# A nanobody against an ArsR family regulator, mutation by mutation

The surface in question spans helices, strands and loops of an ArsR family transcriptional regulator from Ewingella, and it mixes small nonpolar side chains with charged ones. The sequence shown may be a single domain of the protein.

Target: MNENDIFKALADPTRRAIFDKLVAGSMNASALREGMPITQSAMSQHLAVLRNAHLIREEKQGRFVNYDVDPDGVALIAQWLAKYRAFWPERIDSLKTLLKDME

Starting nanobody: QVQLVESGGGLVQPGGSLRLSCAASGFTFDDYTMNWYRQVPGQGLEWVTSIKVDGSTRYADSVKGRFTVSRDNPKSTVSLQMNSLKPEDTGVYYCMAGTLVLGLERHWGQGTQVTVSS

Backbone model:
């Protein structure tokens, strides 16, 4: 498990959308497909890529399979961001105001 | 102290309506996606609906068109309007707040019982 695998998996906009849904809460593949113009087969392939990158995991509830974020993958993303903490604005509201002035 | 407190559950006849409410405290509500889950007899915990920080919503196919989720950020509450209730909607409904701000954080309520009796 490494940063390269995570970035490759998240380079795809569909896989980022799937991951975002799972950050909000665990759900099954049918719920993940809601609002996405992809087949069940395509969803299964996306889920496999995310699982192999250790970004998501399967949770079994009897005969049902739910997906959730993998804490190990989340920790690696957090570690990657933490390397650049010096660039995090101390006052996020001030940065939002400046960005509005630029648009 | 983080708290999520659900209310509004009860006994209702098929075709009836209920409005669930979830009051949140102890965290920055505006940074969280709010979710409703249910524990249905004979099934595992099932995702029902989500409402993101920006107000966008998603619904499970089984409730789409019948349930409406809303949030009131100033009051730190999320609500679930449940119409055209069916016996298969019977279960314990949980409110859950999730975010990735500074790591994965999830807070669960204690649940409120909804019983749809034919």
């Amino acid at each position: 498990m490494n940063e390269n695998d995570i970035f490759k998996a998240l380079a795809d906009p569909t896989r980022r959308a799937i991951f975002d849904k799972l950050v909000a809460g665990s759900m099954n593949a049918s719920a993940l497909r809601e609002g996405m113009p992809i087949t069940q087969s395509a969803m299964s392939q996306h889920l496999a890529v995310l699982r192999n990158a250790h970004l998501i995991r399967e949770e079994k509830q009897g005969r049902f399979v739910n997906y959730d974020v993998d804490p190990d993958g989340v920790a690696l993303i957090a570690q990657w961001l933490a390397k650049y903490r010096a660039f995090w604005p101390e006052r996020i509201d001030s940065l939002k105001t400046l960005l509005k002035d630029m648009e | 102290q983080v708290q999520l407190v659900e209310s509004g559950g009860g006994l209702v006849q098929p075709g009836g309506s209920l409005r669930l409410s979830c009051a949140a405290s102890g965290f920055t509500f505006d940074d969280y996606t709010m979710n409703w889950y249910r524990q249905v007899p004979g099934q595992g915990l099932e995702w029902v609906t989500s409402i993101k920080v920006d107000g966008s919503t998603r619904y499970a196919d089984s409730v789409k068109g019948r349930f409406t989720v809303s949030r009131d950020n100033p009051k730190s509450t999320v609500s679930l309007q449940m119409n055209s209730l069916k016996p298969e909607d019977t279960g314990v409904y949980y409110c859950m707040a999730g975010t990735l701000v500074l790591g994965l954080e999830r807070h669960w309520g204690q649940g409120t019982q909804v019983t749809v009796s034919s």

Residues are numbered sequentially along each chain, not by an antibody scheme. All structures and binding changes here are computed, not measured in the lab.

Each design is built on the best one so far, called the reference, and compared with it. Mutations are always in the nanobody. The first reference is the starting sequence, which has no reliably predicted position on the target.

## L100M

L100M replaces a CDR3 leucine, whose contacts are unknown, with the more flexible methionine. How does this design compare with the reference?

It is predicted to bind about as well. Its placement remains uncertain, so no contacts explain the tie, although both side chains are nonpolar and similar in size. The reference stays.

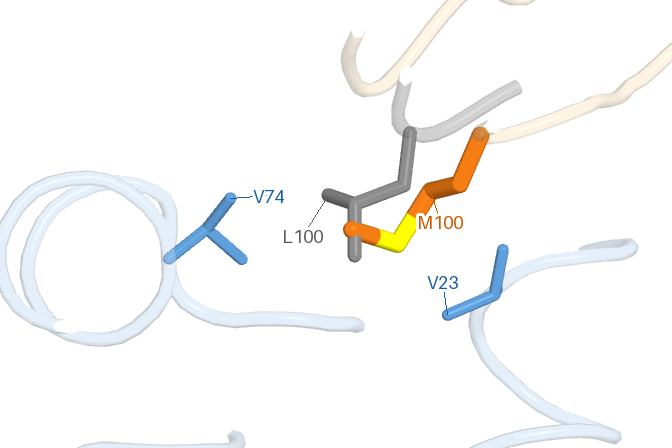
L100M near the target's Val23 and Val74, with the old side chain gray, the new one orange and target residues blue. In every panel, a dashed line is a polar contact in that particular model; only those that persist from model to model count as bonds in the text.

## R106I

R106I trades a positively charged CDR3 arginine, with no established partner, for a branched hydrocarbon. Would it be expected to raise or lower binding?

Lower it, by the prediction. Losing the charge may matter, but neither design docks reliably enough to show why. The mutation is dropped.

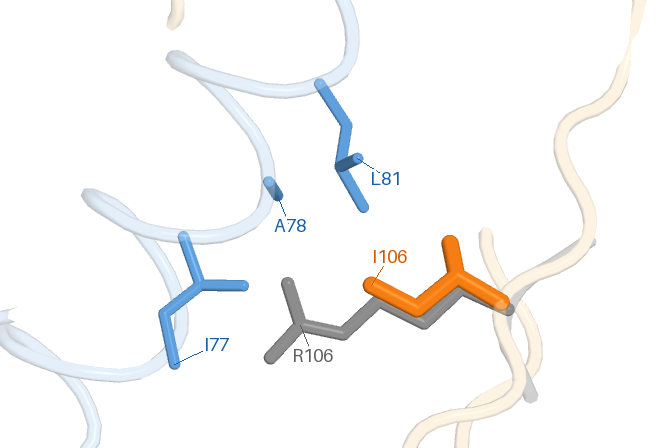
R106I with the target's Ile77, Ala78 and Leu81, the old binder laid onto the new pose.

## Y59S and R106F

Y59S removes an aromatic ring from CDR2, while R106F adds one to CDR3. Neither original residue has known contacts. Is the pair likely to harm binding?

Yes, it is predicted to be harmful. The binder still has no settled position, and the two effects cannot be separated. Neither mutation is kept.

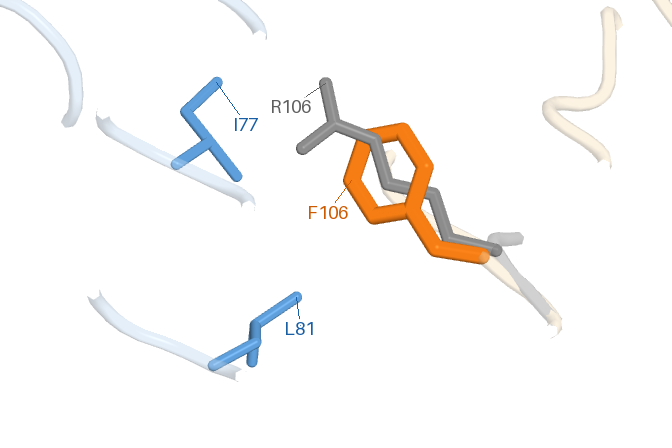
R106F with the target's Ile77 and Leu81, the old binder laid onto the new pose.

## M96F and L104Y

M96F and L104Y put aromatic rings in place of two nonpolar CDR3 side chains whose partners are unknown. Is binding tightened or loosened?

Loosened, as modelled. The added bulk brings no dependable contacts, which leaves the cause open. The reference is unchanged.

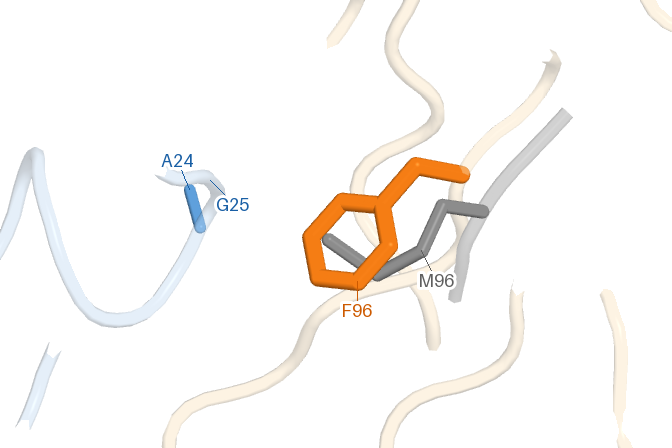
M96F with the target's Ala24 and Gly25.

## G98P and R106N

G98P swaps a flexible CDR3 glycine for rigid proline, and R106N makes the arginine short and neutral. Neither old residue has an identified partner. How does this design measure up?

It is expected to underperform the reference. Stiffening the loop or removing the charge could be responsible, but the docking is too uncertain to tell. Both are discarded.

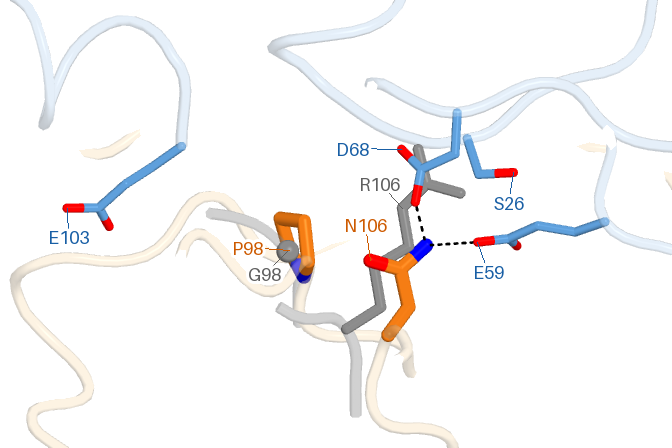
R106N and G98P with the target's Ser26, Glu59, Asp68 and Glu103, the old binder laid onto the new pose.

## N35H

N35H replaces a small CDR1 amide, with no known contact, by a larger polar ring. Should binding rise or fall?

It is predicted to fall. Histidine may suit the available space less well, though there is no trustworthy interface to confirm this. Asn35 stays.

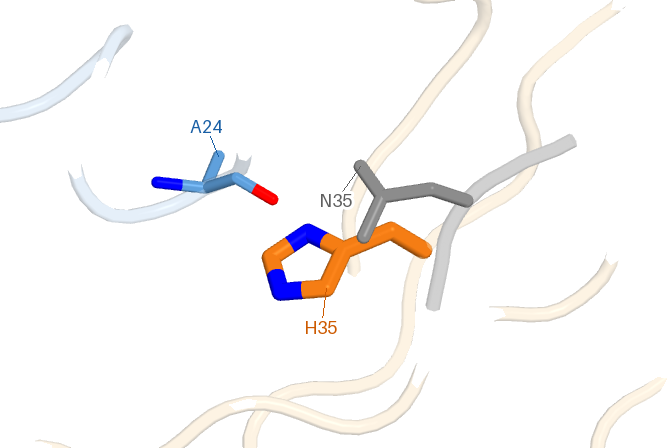
N35H with the target's Ala24.

## N35R and M96F

N35R puts a long, charged side chain at the same CDR1 position, and M96F adds a ring in CDR3. The old residues' contacts are unknown. Is this combination likely to hurt?

Yes, computed binding is weaker. Both mutations appear in other unfavorable designs, but nothing here reveals a cause or divides the blame. Neither is carried forward.

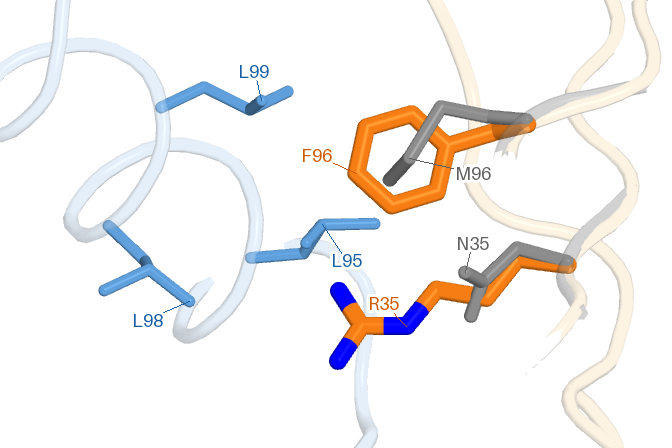
N35R and M96F with the target's Leu95, Leu98 and Leu99, the old binder laid onto the new pose.

## L100E and L104I

L100E makes one CDR3 leucine acidic, and L104I moves another's branch closer to the backbone. Neither leucine has an established contact. Does the grip tighten or loosen?

It loosens in the prediction. Glutamate is costly to bury without a partner, but with the pose unresolved that explanation is only a guess. Both leucines remain.

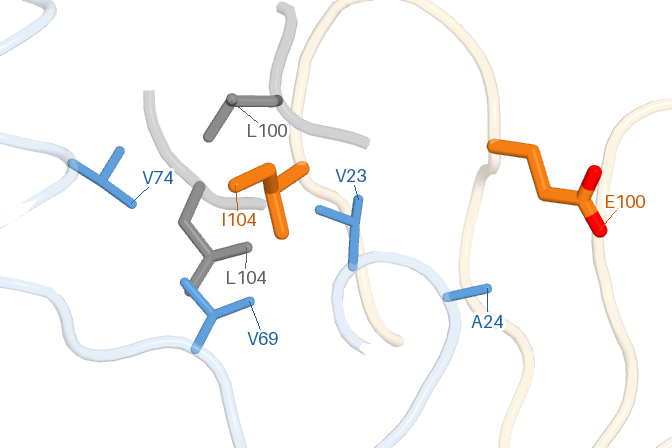
L104I and L100E with the target's Val23, Ala24, Val69 and Val74.

## T33I

T33I replaces a CDR1 threonine, with no known partner, by isoleucine, which is similarly branched but has no hydroxyl. How does it fare against the reference?

It is predicted to outperform it. The nanobody now takes a well-defined position, with Ile33 resting against the target's Ala24. A fully nonpolar side chain plausibly suits alanine's methyl group better than threonine does. This design becomes the reference.

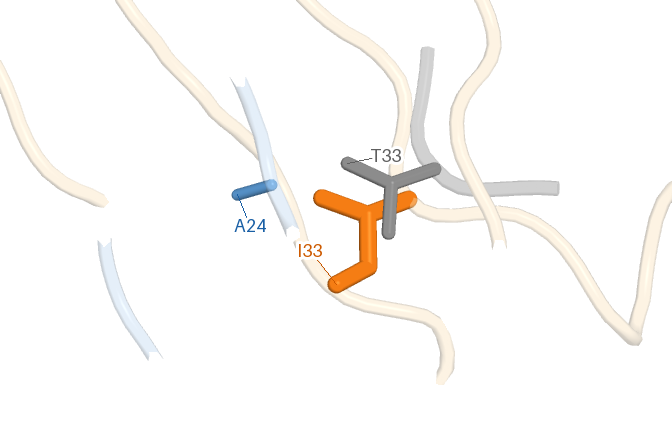
T33I with the target's Ala24.

## G98K

G98K adds a long, positively charged side chain to CDR3, where the glycine makes no consistent contact. Would that raise or lower binding?

The computed binding rises greatly. Lys98 hydrogen-bonds to the backbone of the target's Leu22 and Val23, lies against Val23 and forms a salt bridge with Asp68. Lysine probably fits because its hydrocarbon stem can cover valine while its charged tip reaches both backbone oxygens and an acid.

The pose also shifts. The binder's Arg106 gives up its own hydrogen bonds to those two backbone positions and pairs with the target's Glu59, although this brings it near the like-charged Arg57. G98K joins T33I in the reference.

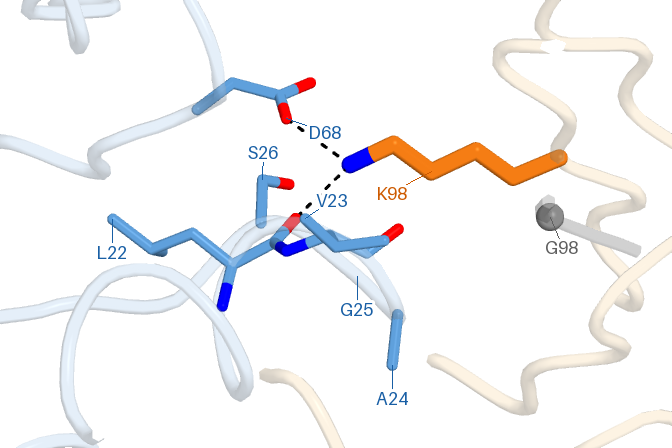
G98K with the target's Leu22, Val23, Ala24, Gly25, Ser26 and Asp68.

## I33L and L100V

The binder's Ile33 now touches the target's Val23 and Ala24, and its Leu100 also meets Val23. I33L moves a branch, and L100V shortens a side chain. Are these changes likely to be harmful?

Yes, the predicted loss is large, and the binder no longer docks reliably. Both replacements are nonpolar, so shape and reach seem to matter around the target's Val23. Either or both could be responsible, and neither is kept.

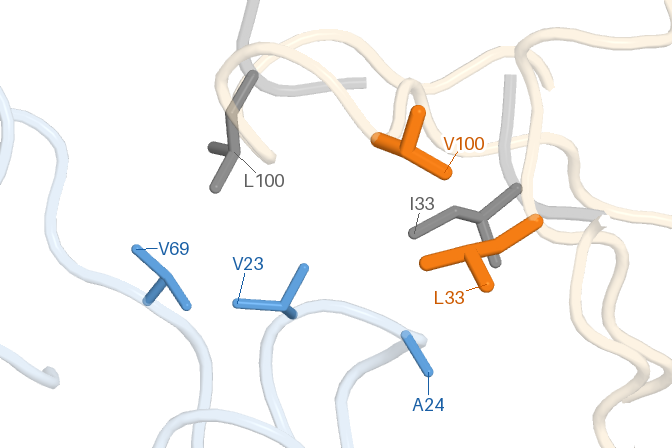
I33L and L100V with the target's Val23, Ala24 and Val69.

## D30S and K52R

D30S removes a negative charge from CDR1, where Asp30 has no steady partner. K52R replaces a CDR2 lysine that only grazes the target's Ala24. Is binding tightened or loosened?

Tightened, according to the prediction. Arg52 forms a salt bridge with the target's Asp20 and a hydrogen bond to its backbone, while Ser30 makes no lasting contact. Arginine's longer reach and multiple hydrogen-bond donors offer a plausible explanation, but neither mutation is tested alone. Both enter the reference.

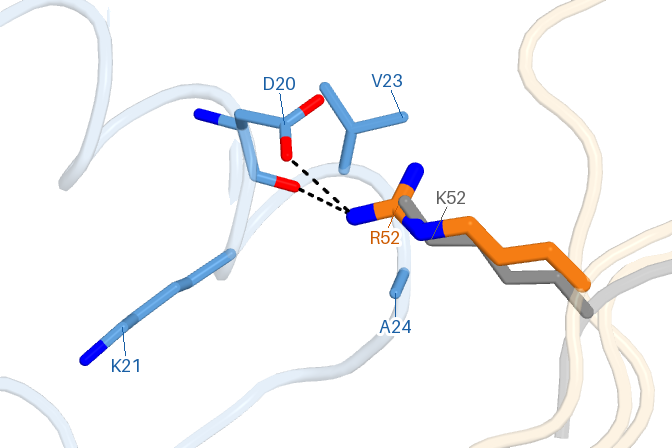
K52R with the target's Asp20, Lys21, Val23 and Ala24.

## L100F and L104S

In CDR3, Leu100 sits against the target's Val23 and Val69, and Leu104 against its Pro71. L100F enlarges the first, while L104S makes the second small and polar. How does this design compare?

It is expected to fall far short of the reference, and its placement becomes uncertain. The ring may crowd the valines, or serine may leave the proline uncovered, or both. The leucines are retained.

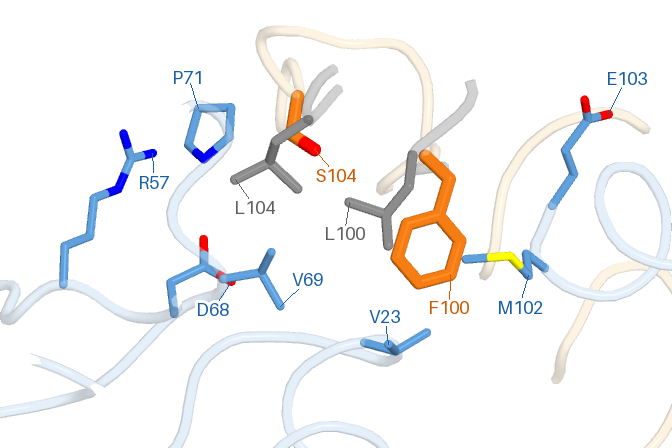
L100F and L104S with target residues including Val23, Arg57, Asp68, Val69 and Pro71.

## N35L

The binder's Asn35 hydrogen-bonds to the backbone of the target's Ala24. N35L substitutes a nonpolar side chain of similar size. Would binding go up or down?

Sharply down, as modelled, with no dependable pose remaining. Leucine cannot supply that hydrogen bond. Since the designs with histidine and arginine here also fare worse, the position probably needs a side chain that is both small and polar. Asn35 is kept.

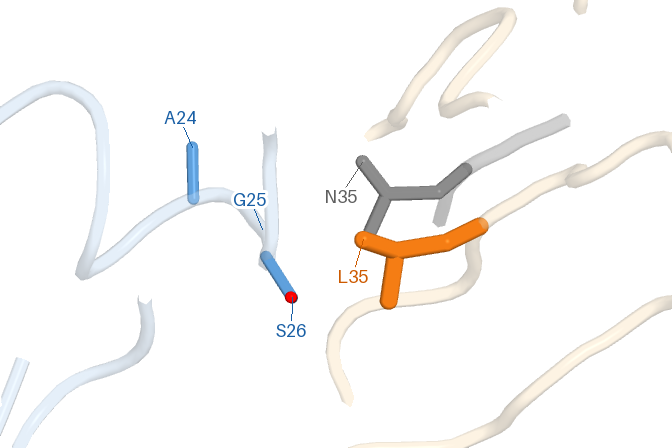
N35L with the target's Ala24, Gly25 and Ser26.

## K98Q and R106H

The binder's Lys98 engages the target's Leu22, Val23 and Asp68. Its Arg106 forms salt bridges with the target's Glu59 and Asp68, close to Arg57. K98Q and R106H make both side chains shorter and largely uncharged. Is that likely to do damage?

Yes, predicted binding drops steeply, and the binder loses its defined position. Removing both positive partners of the target's acids is the likely cause, though each mutation's share is unknown. Both are rejected.

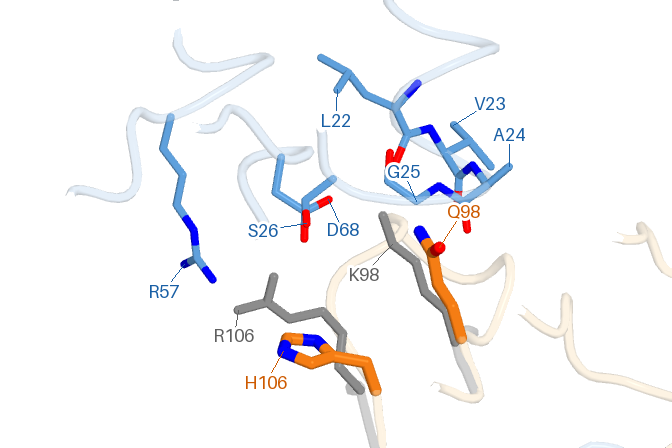
K98Q and R106H with target residues including Leu22, Val23, Arg57 and Asp68, the variant laid onto the earlier design's pose.

## Y59L and R106K

Y59L replaces a CDR2 tyrosine that just brushes the target's Glu34. R106K puts lysine in place of the arginine that pairs with the target's Glu59 and Asp68 near Arg57. Does binding tighten or loosen?

It is predicted to tighten. Lys106 keeps both salt bridges without the close approach to the target's Arg57, and Leu59 makes no regular contact. Elsewhere, the backbone of the binder's Leu45 gains a hydrogen bond to the target's Asn66. Lysine may preserve the attraction with less repulsion, but the gain belongs to the pair, and both are adopted.

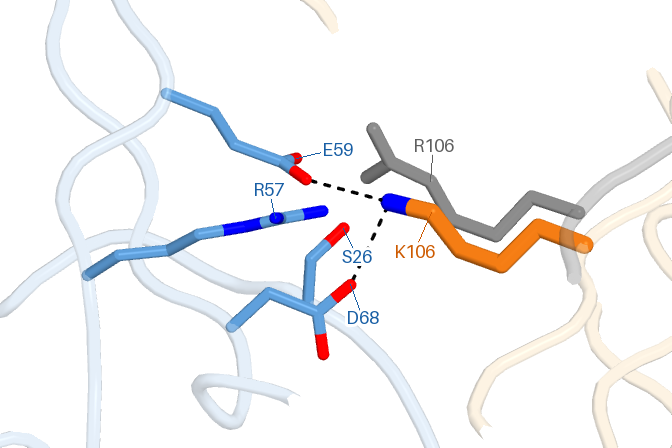
R106K with the target's Ser26, Arg57, Glu59 and Asp68.

## What this target wants from a binder

The best design carries D30S, T33I, K52R, Y59L, G98K and R106K. It has a confidently modelled interface and is predicted to bind far better than the start.

Its sequence: QVQLVESGGGLVQPGGSLRLSCAASGFTFSDYIMNWYRQVPGQGLEWVTSIRVDGSTRLADSVKGRFTVSRDNPKSTVSLQMNSLKPEDTGVYYCMAKTLVLGLEKHWGQGTQVTVSS

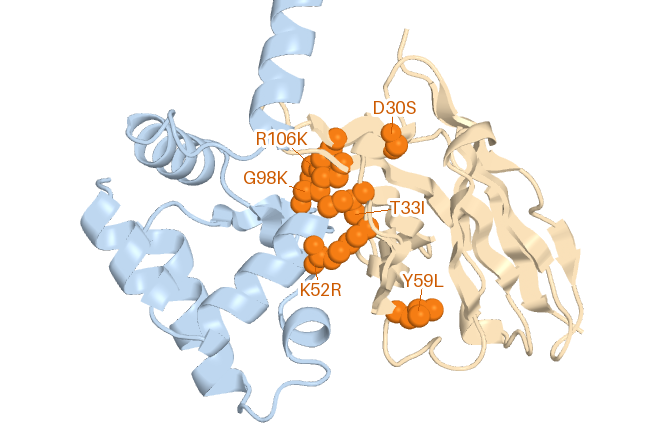
The whole final complex, with the target pale blue, the binder pale orange and side chains that differ from the start as orange spheres.

The predictions favor positive side chains facing the target's acids. The binder's Lys98 reaches Asp68 and the backbone of Leu22 and Val23, its Lys106 pairs with Glu59 and Asp68, and its Arg52 meets Asp20.

They also favor closely fitted aliphatic side chains over the target's nonpolar patch: Ile33 on Val23 and Ala24, Leu100 on Val23 and Val69, and Leu104 on Val69 and Pro71. Binder position 35 appears to need a small polar group, as in asparagine, to bond with the target's Ala24 backbone.

Several untested binder residues extend the modelled interface. In the framework, Tyr37 hydrogen-bonds to the target's Ser26, Trp47 rests on Met27, and the Leu45 backbone bonds to Gln61 and Asn66. The binder's Asp61 makes a backbone hydrogen bond to the target's Glu34 despite their like charges, and its CDR2 Arg58 lies against Lys21.

The predictions argue against removing the positive charges at binder positions 98 and 106, or making position 35 bulky or nonpolar. They also discourage reshaping positions 33, 100 and 104, although that evidence comes from paired mutations.